The target is an orphan protein, or one domain of it: MTTIKDQDHSKNQQLLRNIVLHAVDQANFTIKNLAKRPTVAMLMECENCLTDFMPVVQMIAVDHIEYAPVYDQMATALDAAQIHGEPVLIELN

The starting binder is an antibody Fv: VH: QVELVQSGAEVKKPGESLKISCKGSGYQFTFFWIGWVRQAPGKGLEWMGIIHPFFGQIRYSPSFQGQVTISADKSISTAYLQWSSLKASDTAMYYCAREARTRDSVFLYYWGQGTLVTVSS VL: DIALTQPASVSGSPGQSITISCTGTSSDVRGLDDVSWYQQHPGKAPKLMIYEVSKRLSGVSNRFSGSKSGNTASLTISGLQAEDEADYYCSSSAGSTVTFVFGGGTKLTVL

Computed backbone of the complex, before any changes:
Amino acid sequence: MTTIKDQDHSKNQQLLRNIVLHAVDQANFTIKNLAKRPTVAMLMECENCLTDFMPVVQMIAVDHIEYAPVYDQMATALDAAQIHGEPVLIELN
Amino acid sequence: QVELVQSGAEVKKPGESLKISCKGSGYQFTFFWIGWVRQAPGKGLEWMGIIHPFFGQIRYSPSFQGQVTISADKSISTAYLQWSSLKASDTAMYYCAREARTRDSVFLYYWGQGTLVTVSS
Amino acid sequence: DIALTQPASVSGSPGQSITISCTGTSSDVRGLDDVSWYQQHPGKAPKLMIYEVSKRLSGVSNRFSGSKSGNTASLTISGLQAEDEADYYCSSSAGSTVTFVFGGGTKLTVL
């Protein structure tokens, strides 16, 4: 039987995961769009999306190290977009 | 546009302390690792170590572990390299450089202009 | 960690091709999977030219090319020009995102 405290912890864990998943899905959407149509406009949307969501994932990763790999992949994607316009999709496991 | 601007040249005596700086602009300073590279006069490049300004993680080259301190102040987008007691052998050009990554590669893409440190009696 | 060995100097005449080698000295390393090449003119900061062995940065002349064979990476400069006279460094992350090493550097002289 799950206690009220255990349910709140599980809900908090799921909430954090959903926030990270949303950031990943948004970033990957822009990465896929850039791959389909490699234009300056699509590149800027990808860079902006990564820049907007990286602080959120970064703050979550402070206390939840399991999300540090997601942050690292987002940083790598941002560098790749800026250097050669070919960011790689981000995985959340 | 990404820029790394370093503090000015220093002339010091052995035993003095020193802290030099590298200010990043045109990018989100807390997103990326930033490091330091030494070049003694007429010599090659030597990687000294890096810091992640947000997480505070620091890695030193084995050759420089315990010889210098790398730090950052994320509130002013600035990385530091410091010595508690300079030696004549610390005379060198010091570059800051921000790491950049792609899927399969890590490299030093953005460089500061360098800070010349001269340590002589 | 890997150590990277470069020749101290190489030279060539305008229009020729030259090659600068970068040889790994560690037996247990895949460190040449991620080799980069930097150009440094006197008094200037190094400039990245090649990453991931052979990938040229935008704005770098196609006269510069990188390759790897066995435990040796190579930078080749074709159609040598006077402005190519500089010091050249190879580097590797040694498969690490947080460690890094440079070769000893090669002075290229254009005769």

The site is mostly helical. Heavy Phe31, Phe54 and Phe55 cover a target patch running from Thr51 to Tyr71, and heavy Phe32 lies beside them. CDR-H3 reaches from target Thr76 to Val88, with heavy Arg98 forming a salt bridge to target Asp79. Binder residues are labelled heavy or light and numbered sequentially along each chain. Every structure and binding outcome here is computed, not measured.

## Mutant 1

Predicted binding under heavy p.Phe31Val with heavy p.Phe54Leu is impaired relative to the start. In CDR-H1, Phe31 rests on target Thr51, Met54 and Pro55; in CDR-H2, Phe54 covers target Gln58, Met59 and Val62. Smaller aliphatic groups probably cover less surface, but the mutant has no reliable pose to show this.

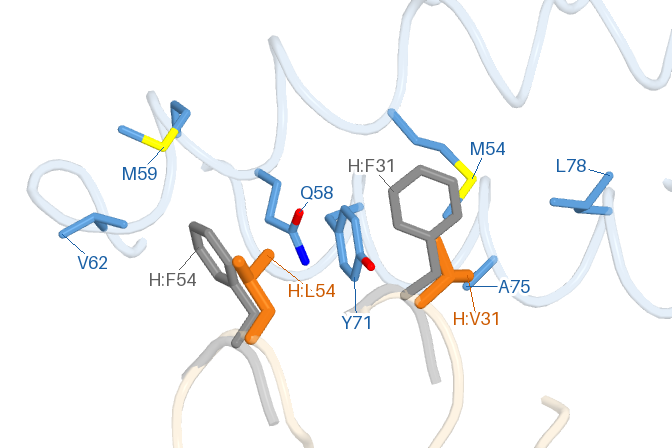
Heavy p.Phe31Val and p.Phe54Leu overlaid on the earlier pose, with old side chains gray, new ones orange, and target residues including Met54, Gln58 and Val62 blue. The close-ups each come from a single predicted structure, whose polar contacts are dashed; only those that persist from model to model count as bonds in the text.

## Mutant 2

For heavy p.Phe54Val with heavy p.Arg103Asp, the prediction is a loss of affinity. Valine removes the ring over target Gln58, Met59 and Val62, while aspartate shortens and reverses the charge of a CDR-H3 residue touching target Val88. The new contacts are uncertain, and either replacement could be responsible.

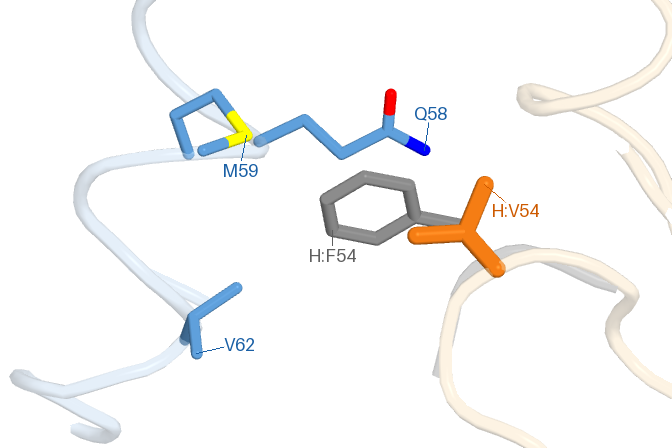
Heavy p.Phe54Val overlaid on the earlier pose, beside target Gln58, Met59 and Val62.

## Mutant 3

Heavy p.Phe31Asp with heavy p.Arg101Asn gives modelled binding inferior to the start. Aspartate would bring charge against nonpolar target Met54 and Pro55, and asparagine in CDR-H3 may not reach target Thr76 as arginine does. No dependable pose confirms either inference.

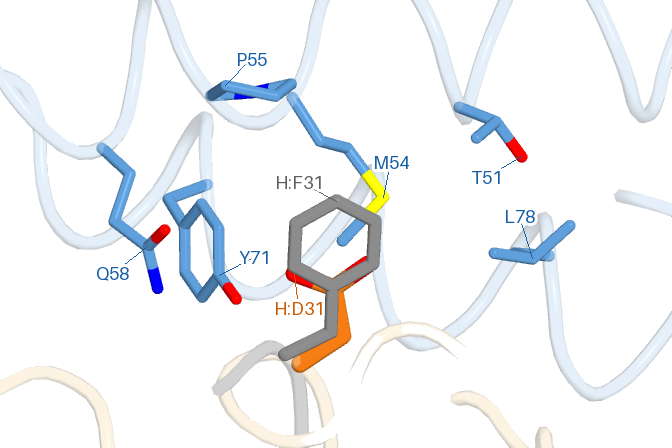
Heavy p.Phe31Asp on the earlier pose, near target Thr51, Met54 and Pro55.

## Mutant 4

With heavy p.Phe32Ala and light p.Val98Arg, the antibody is expected to bind worse. Heavy Phe32 in CDR-H1 lies against target Ala75, Leu78 and Asp79, a surface that a methyl group could hardly cover. Light Val98 in CDR-L3 has no consistent contact, and the mutant's placement is unresolved.

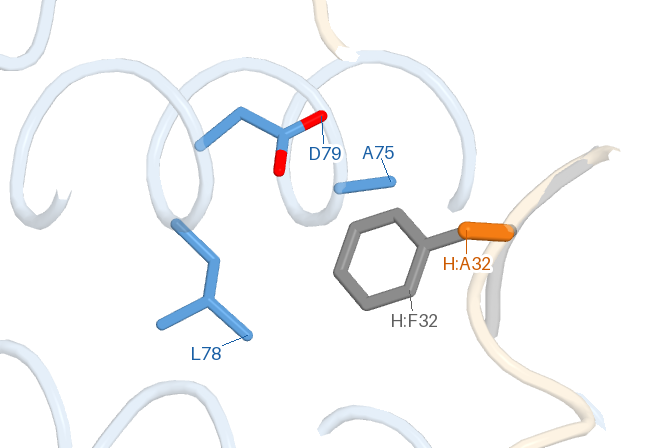
Heavy p.Phe32Ala on the earlier pose, with target Ala75, Leu78 and Asp79.

## Mutant 5

Computed binding is impaired under heavy p.Phe31Val with heavy p.Phe55Val. Two rings go at once: one from target Thr51, Met54 and Pro55, the other, in CDR-H2, from target Ala61 and Tyr71. The pose is uncertain, but hydrophobicity alone appears insufficient at one or both positions.

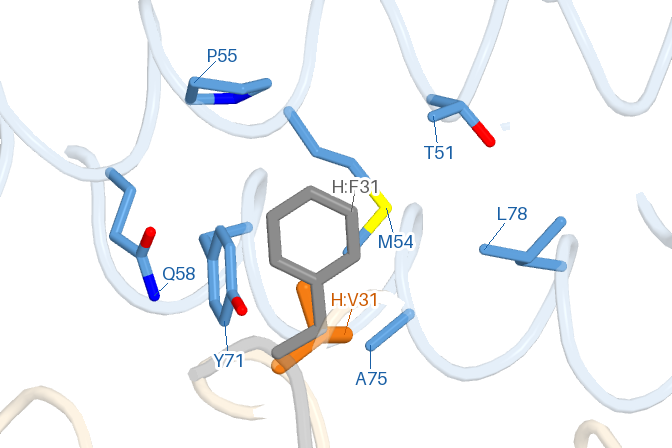
Heavy p.Phe31Val on the earlier pose, near target Met54, Pro55 and Tyr71.

## Mutant 6

Heavy p.Phe32Leu with heavy p.Thr102Asp brings a predicted loss of affinity. Leucine replaces the flat ring against target Ala75, Leu78 and Asp79, and aspartate replaces a CDR-H3 threonine touching target His84. The model cannot place this mutant reliably, and the two effects are confounded.

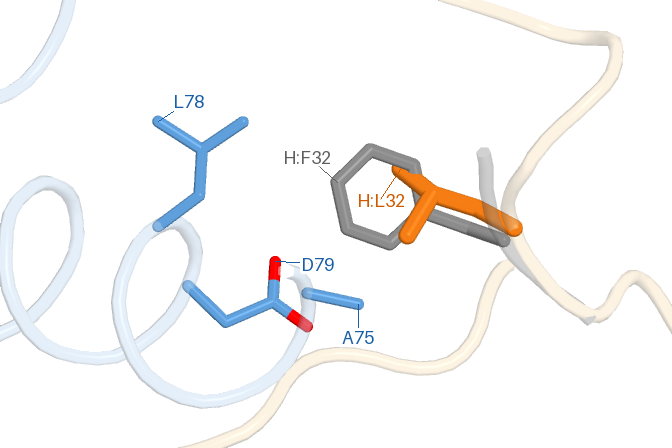
Heavy p.Phe32Leu on the earlier pose, with target Ala75, Leu78 and Asp79.

## Mutant 7

Set against the start, heavy p.Thr102Asp alone is inferior in predicted binding, so it may explain the previous result too. A carboxylate may suit the contact with target His84 less than threonine does, or be repelled by nearby target Glu86. No trustworthy pose distinguishes these possibilities.

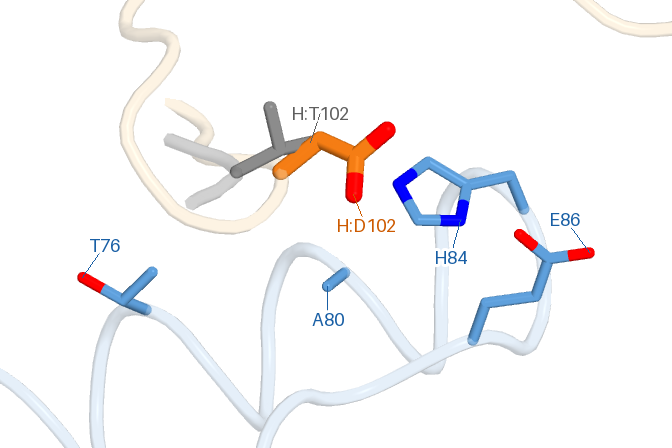
Heavy p.Thr102Asp on the earlier pose, near target His84 and Glu86.

## Mutant 8

If heavy p.Thr30Gln and heavy p.Phe54Gln are made, the antibody is expected to bind worse. Heavy Thr30 in CDR-H1 has a backbone hydrogen bond with target Gln58, which glutamine could in principle keep. Losing the ring over target Met59 and Val62 may matter, but the new contacts are unknown and neither replacement is isolated.

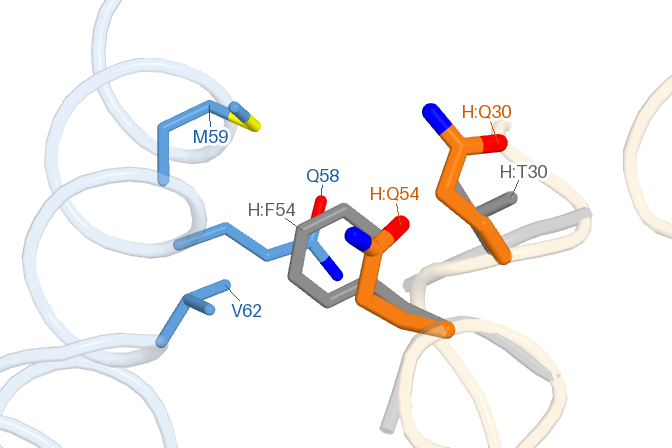
Heavy p.Thr30Gln and p.Phe54Gln on the earlier pose, with target Gln58, Met59 and Val62.

## Mutant 9

Under heavy p.Arg101Tyr, modelled binding is impaired. The arginine leans on target Thr76 and has a backbone hydrogen bond with target Asp79. Tyrosine yields no settled pose; a flexible cation plausibly suits this acidic stretch better than a rigid, neutral ring.

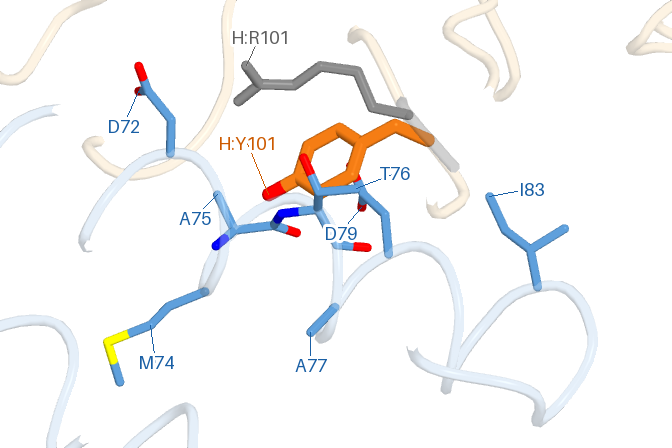
Heavy p.Arg101Tyr on the earlier pose, near target Asp72, Thr76 and Asp79.

## Mutant 10

For heavy p.Phe54Gln with heavy p.Tyr110Ser, predicted affinity is about unchanged. The pose differs, however: heavy Gln54 meets target Val40 instead of Gln58, Met59 and Val62, and serine in CDR-H3 loses a marginal contact with target Gln82. This says little about glutamine's fit at the original site, and neither replacement is kept.

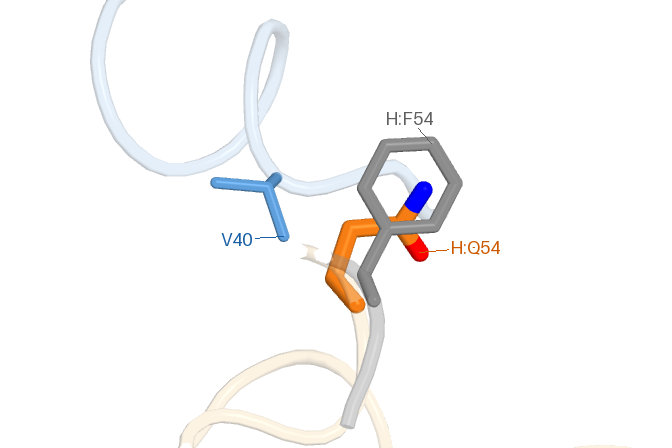
Heavy p.Phe54Gln beside target Val40, with the old binder overlaid on the new pose.

## Mutant 11

Heavy p.Gln57Glu with heavy p.Ala100Val gives computed binding inferior to the start, which remains the best design so far. Heavy Gln57 in CDR-H2 has no regular contact, whereas heavy Ala100 in CDR-H3 sits against target Asp79. Valine may crowd that spot, or the acidic surface may disfavor glutamate, but the pose is too uncertain to tell.

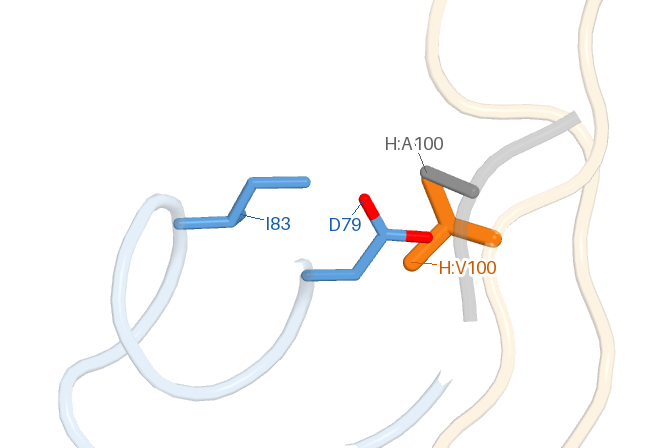
Heavy p.Ala100Val with target Asp79 and Ile83.

## Mutant 12

With heavy p.Phe107Tyr, the antibody is predicted to bind far better. Phenylalanine at this CDR-H3 position rests on target Ile83; tyrosine instead hydrogen-bonds to target His84. Elsewhere, heavy Phe31 gains contact with target Leu78. The added hydroxyl probably anchors the loop through a directional bond while retaining the ring. This becomes the best design so far.

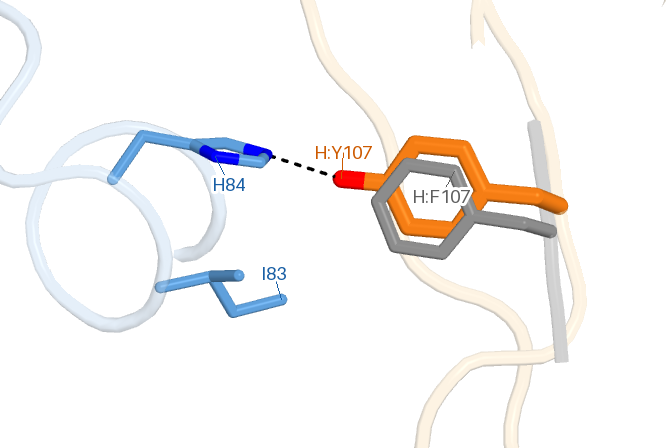
Heavy p.Phe107Tyr with target Ile83 and His84.

## Mutant 13

Predicted binding is severely impaired under heavy p.Phe32Tyr with heavy p.Tyr109Phe. Heavy Tyr32 keeps target Ala75 and Asp79 but loses target Leu78, as does heavy Phe31. In CDR-H3, Phe109 still touches target Ile83. This suggests that a hydroxyl fits poorly near the leucine, although the replacements are not tested separately. Both are dropped.

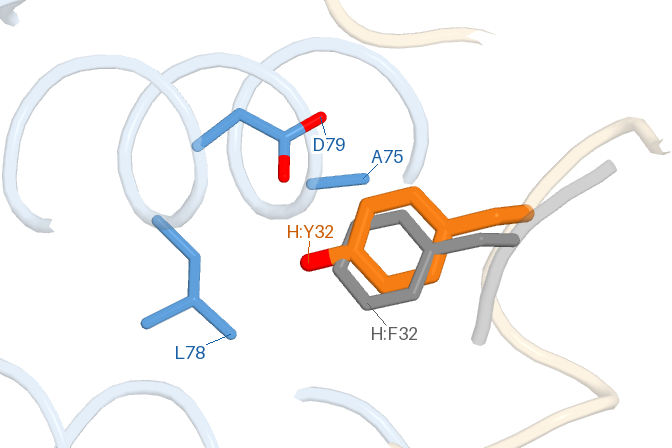
Heavy p.Phe32Tyr with target Ala75, Leu78 and Asp79.

## Mutant 14

For heavy p.Arg103Pro with light p.Gly95Arg, the prediction is a gain of affinity. Proline keeps the contact with target Val88, adds target Thr76 and may stiffen CDR-H3. In CDR-L3, where glycine has no stable contact, arginine forms a salt bridge with target Asp72 and a hydrogen bond with target Thr76. Heavy Arg101 also pairs with that aspartate.

Together these gains seem to outweigh heavy Glu99 approaching the like-charged target Asp79 and heavy Phe31 losing target Leu78. Both replacements are carried forward, with their individual shares unknown.

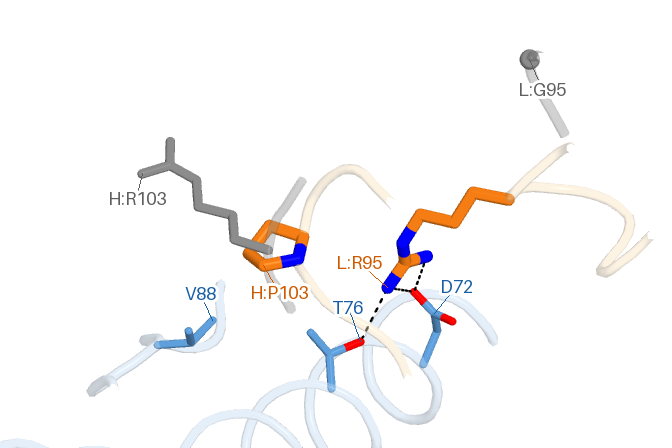
Heavy p.Arg103Pro and light p.Gly95Arg with target Asp72, Thr76 and Val88.

## Mutant 15

Against the best design so far, heavy p.Phe54Leu with heavy p.Phe55His is far inferior in modelled binding. Leucine keeps target Gln58 but loses target Val62. Histidine holds none of heavy Phe55's contacts with target Gln58, Ala61, Val62 and Tyr71. The smaller, partly polar pair apparently cannot cover this largely nonpolar patch, and it is not kept.

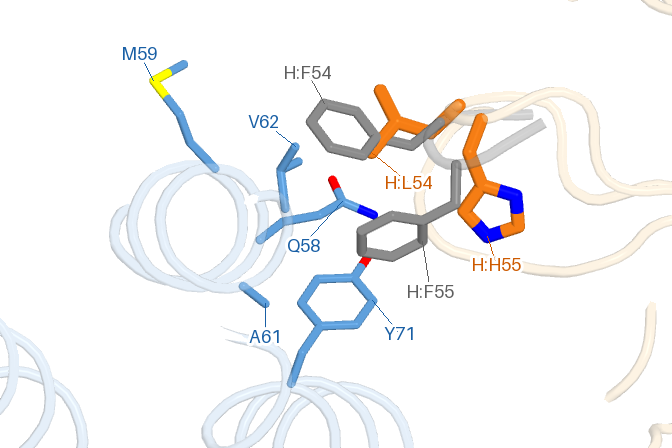
Heavy p.Phe54Leu and p.Phe55His with target Gln58, Ala61, Val62 and Tyr71.

## Mutant 16

If heavy p.Tyr109Ile and light p.Ala94Asp are made, the antibody is expected to bind better. Isoleucine touches target Ile83 as tyrosine does, and light position 94 in CDR-L3 has no persistent contact before or after. Heavy Phe31 regains target Leu78, while heavy Ala100 loses target Asp79. These shifts do not clearly explain the gain. Both replacements are kept.

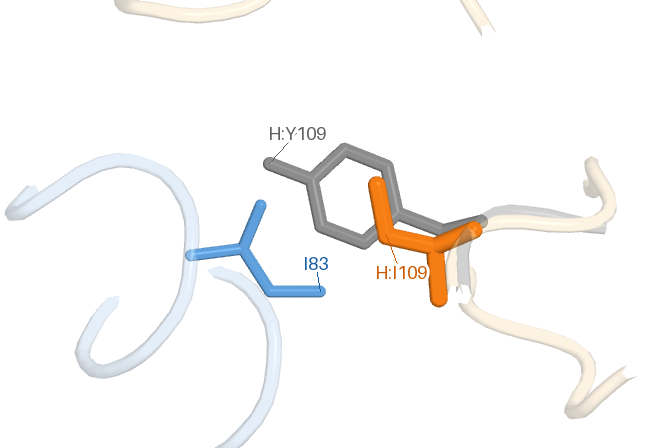
Heavy p.Tyr109Ile with target Ile83.

## The resulting design and the target's preferences

The best design overall is mutant 16: VH: QVELVQSGAEVKKPGESLKISCKGSGYQFTFFWIGWVRQAPGKGLEWMGIIHPFFGQIRYSPSFQGQVTISADKSISTAYLQWSSLKASDTAMYYCAREARTPDSVYLIYWGQGTLVTVSS VL: DIALTQPASVSGSPGQSITISCTGTSSDVRGLDDVSWYQQHPGKAPKLMIYEVSKRLSGVSNRFSGSKSGNTASLTISGLQAEDEADYYCSSSDRSTVTFVFGGGTKLTVL

It carries heavy p.Arg103Pro, p.Phe107Tyr and p.Tyr109Ile, with light p.Ala94Asp and p.Gly95Arg. Its interface is modelled with confidence, and its predicted binding is far better than the start's.

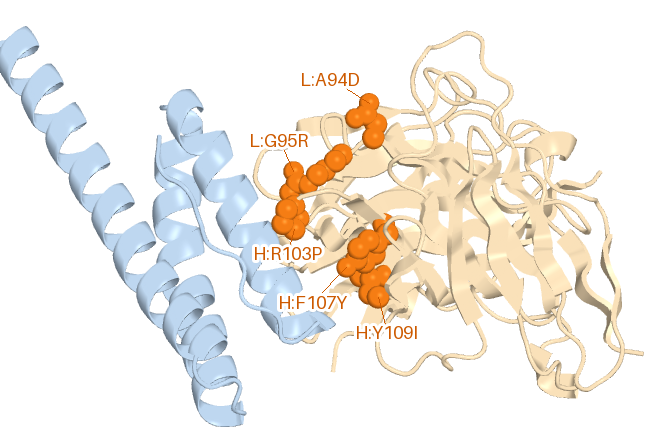
The final complex, with the target pale blue, the binder pale orange and side chains that differ from the start as orange spheres.

The predictions favor phenylalanine at heavy 31, 32, 54 and 55, covering the helical surface around target Met54, Val62, Tyr71 and Leu78. They favor tyrosine at heavy 107 for its hydrogen bond to target His84, the only gain traced to a single replacement. Light Tyr51, in the framework, bonds to the same histidine.

The target's aspartates appear best met by arginine: heavy Arg98 at Asp79, and heavy Arg101 with light Arg95 at Asp72. Nonpolar heavy Pro103 and Ile109 fit against target Thr76 and Ile83 respectively, though each is supported only as part of a pair.

The predictions argue against aspartate at heavy 102 and tyrosine at heavy 101. On the less direct evidence of paired replacements, they also discourage shrinking the four phenylalanines or making them more polar, even by one hydroxyl at heavy 32.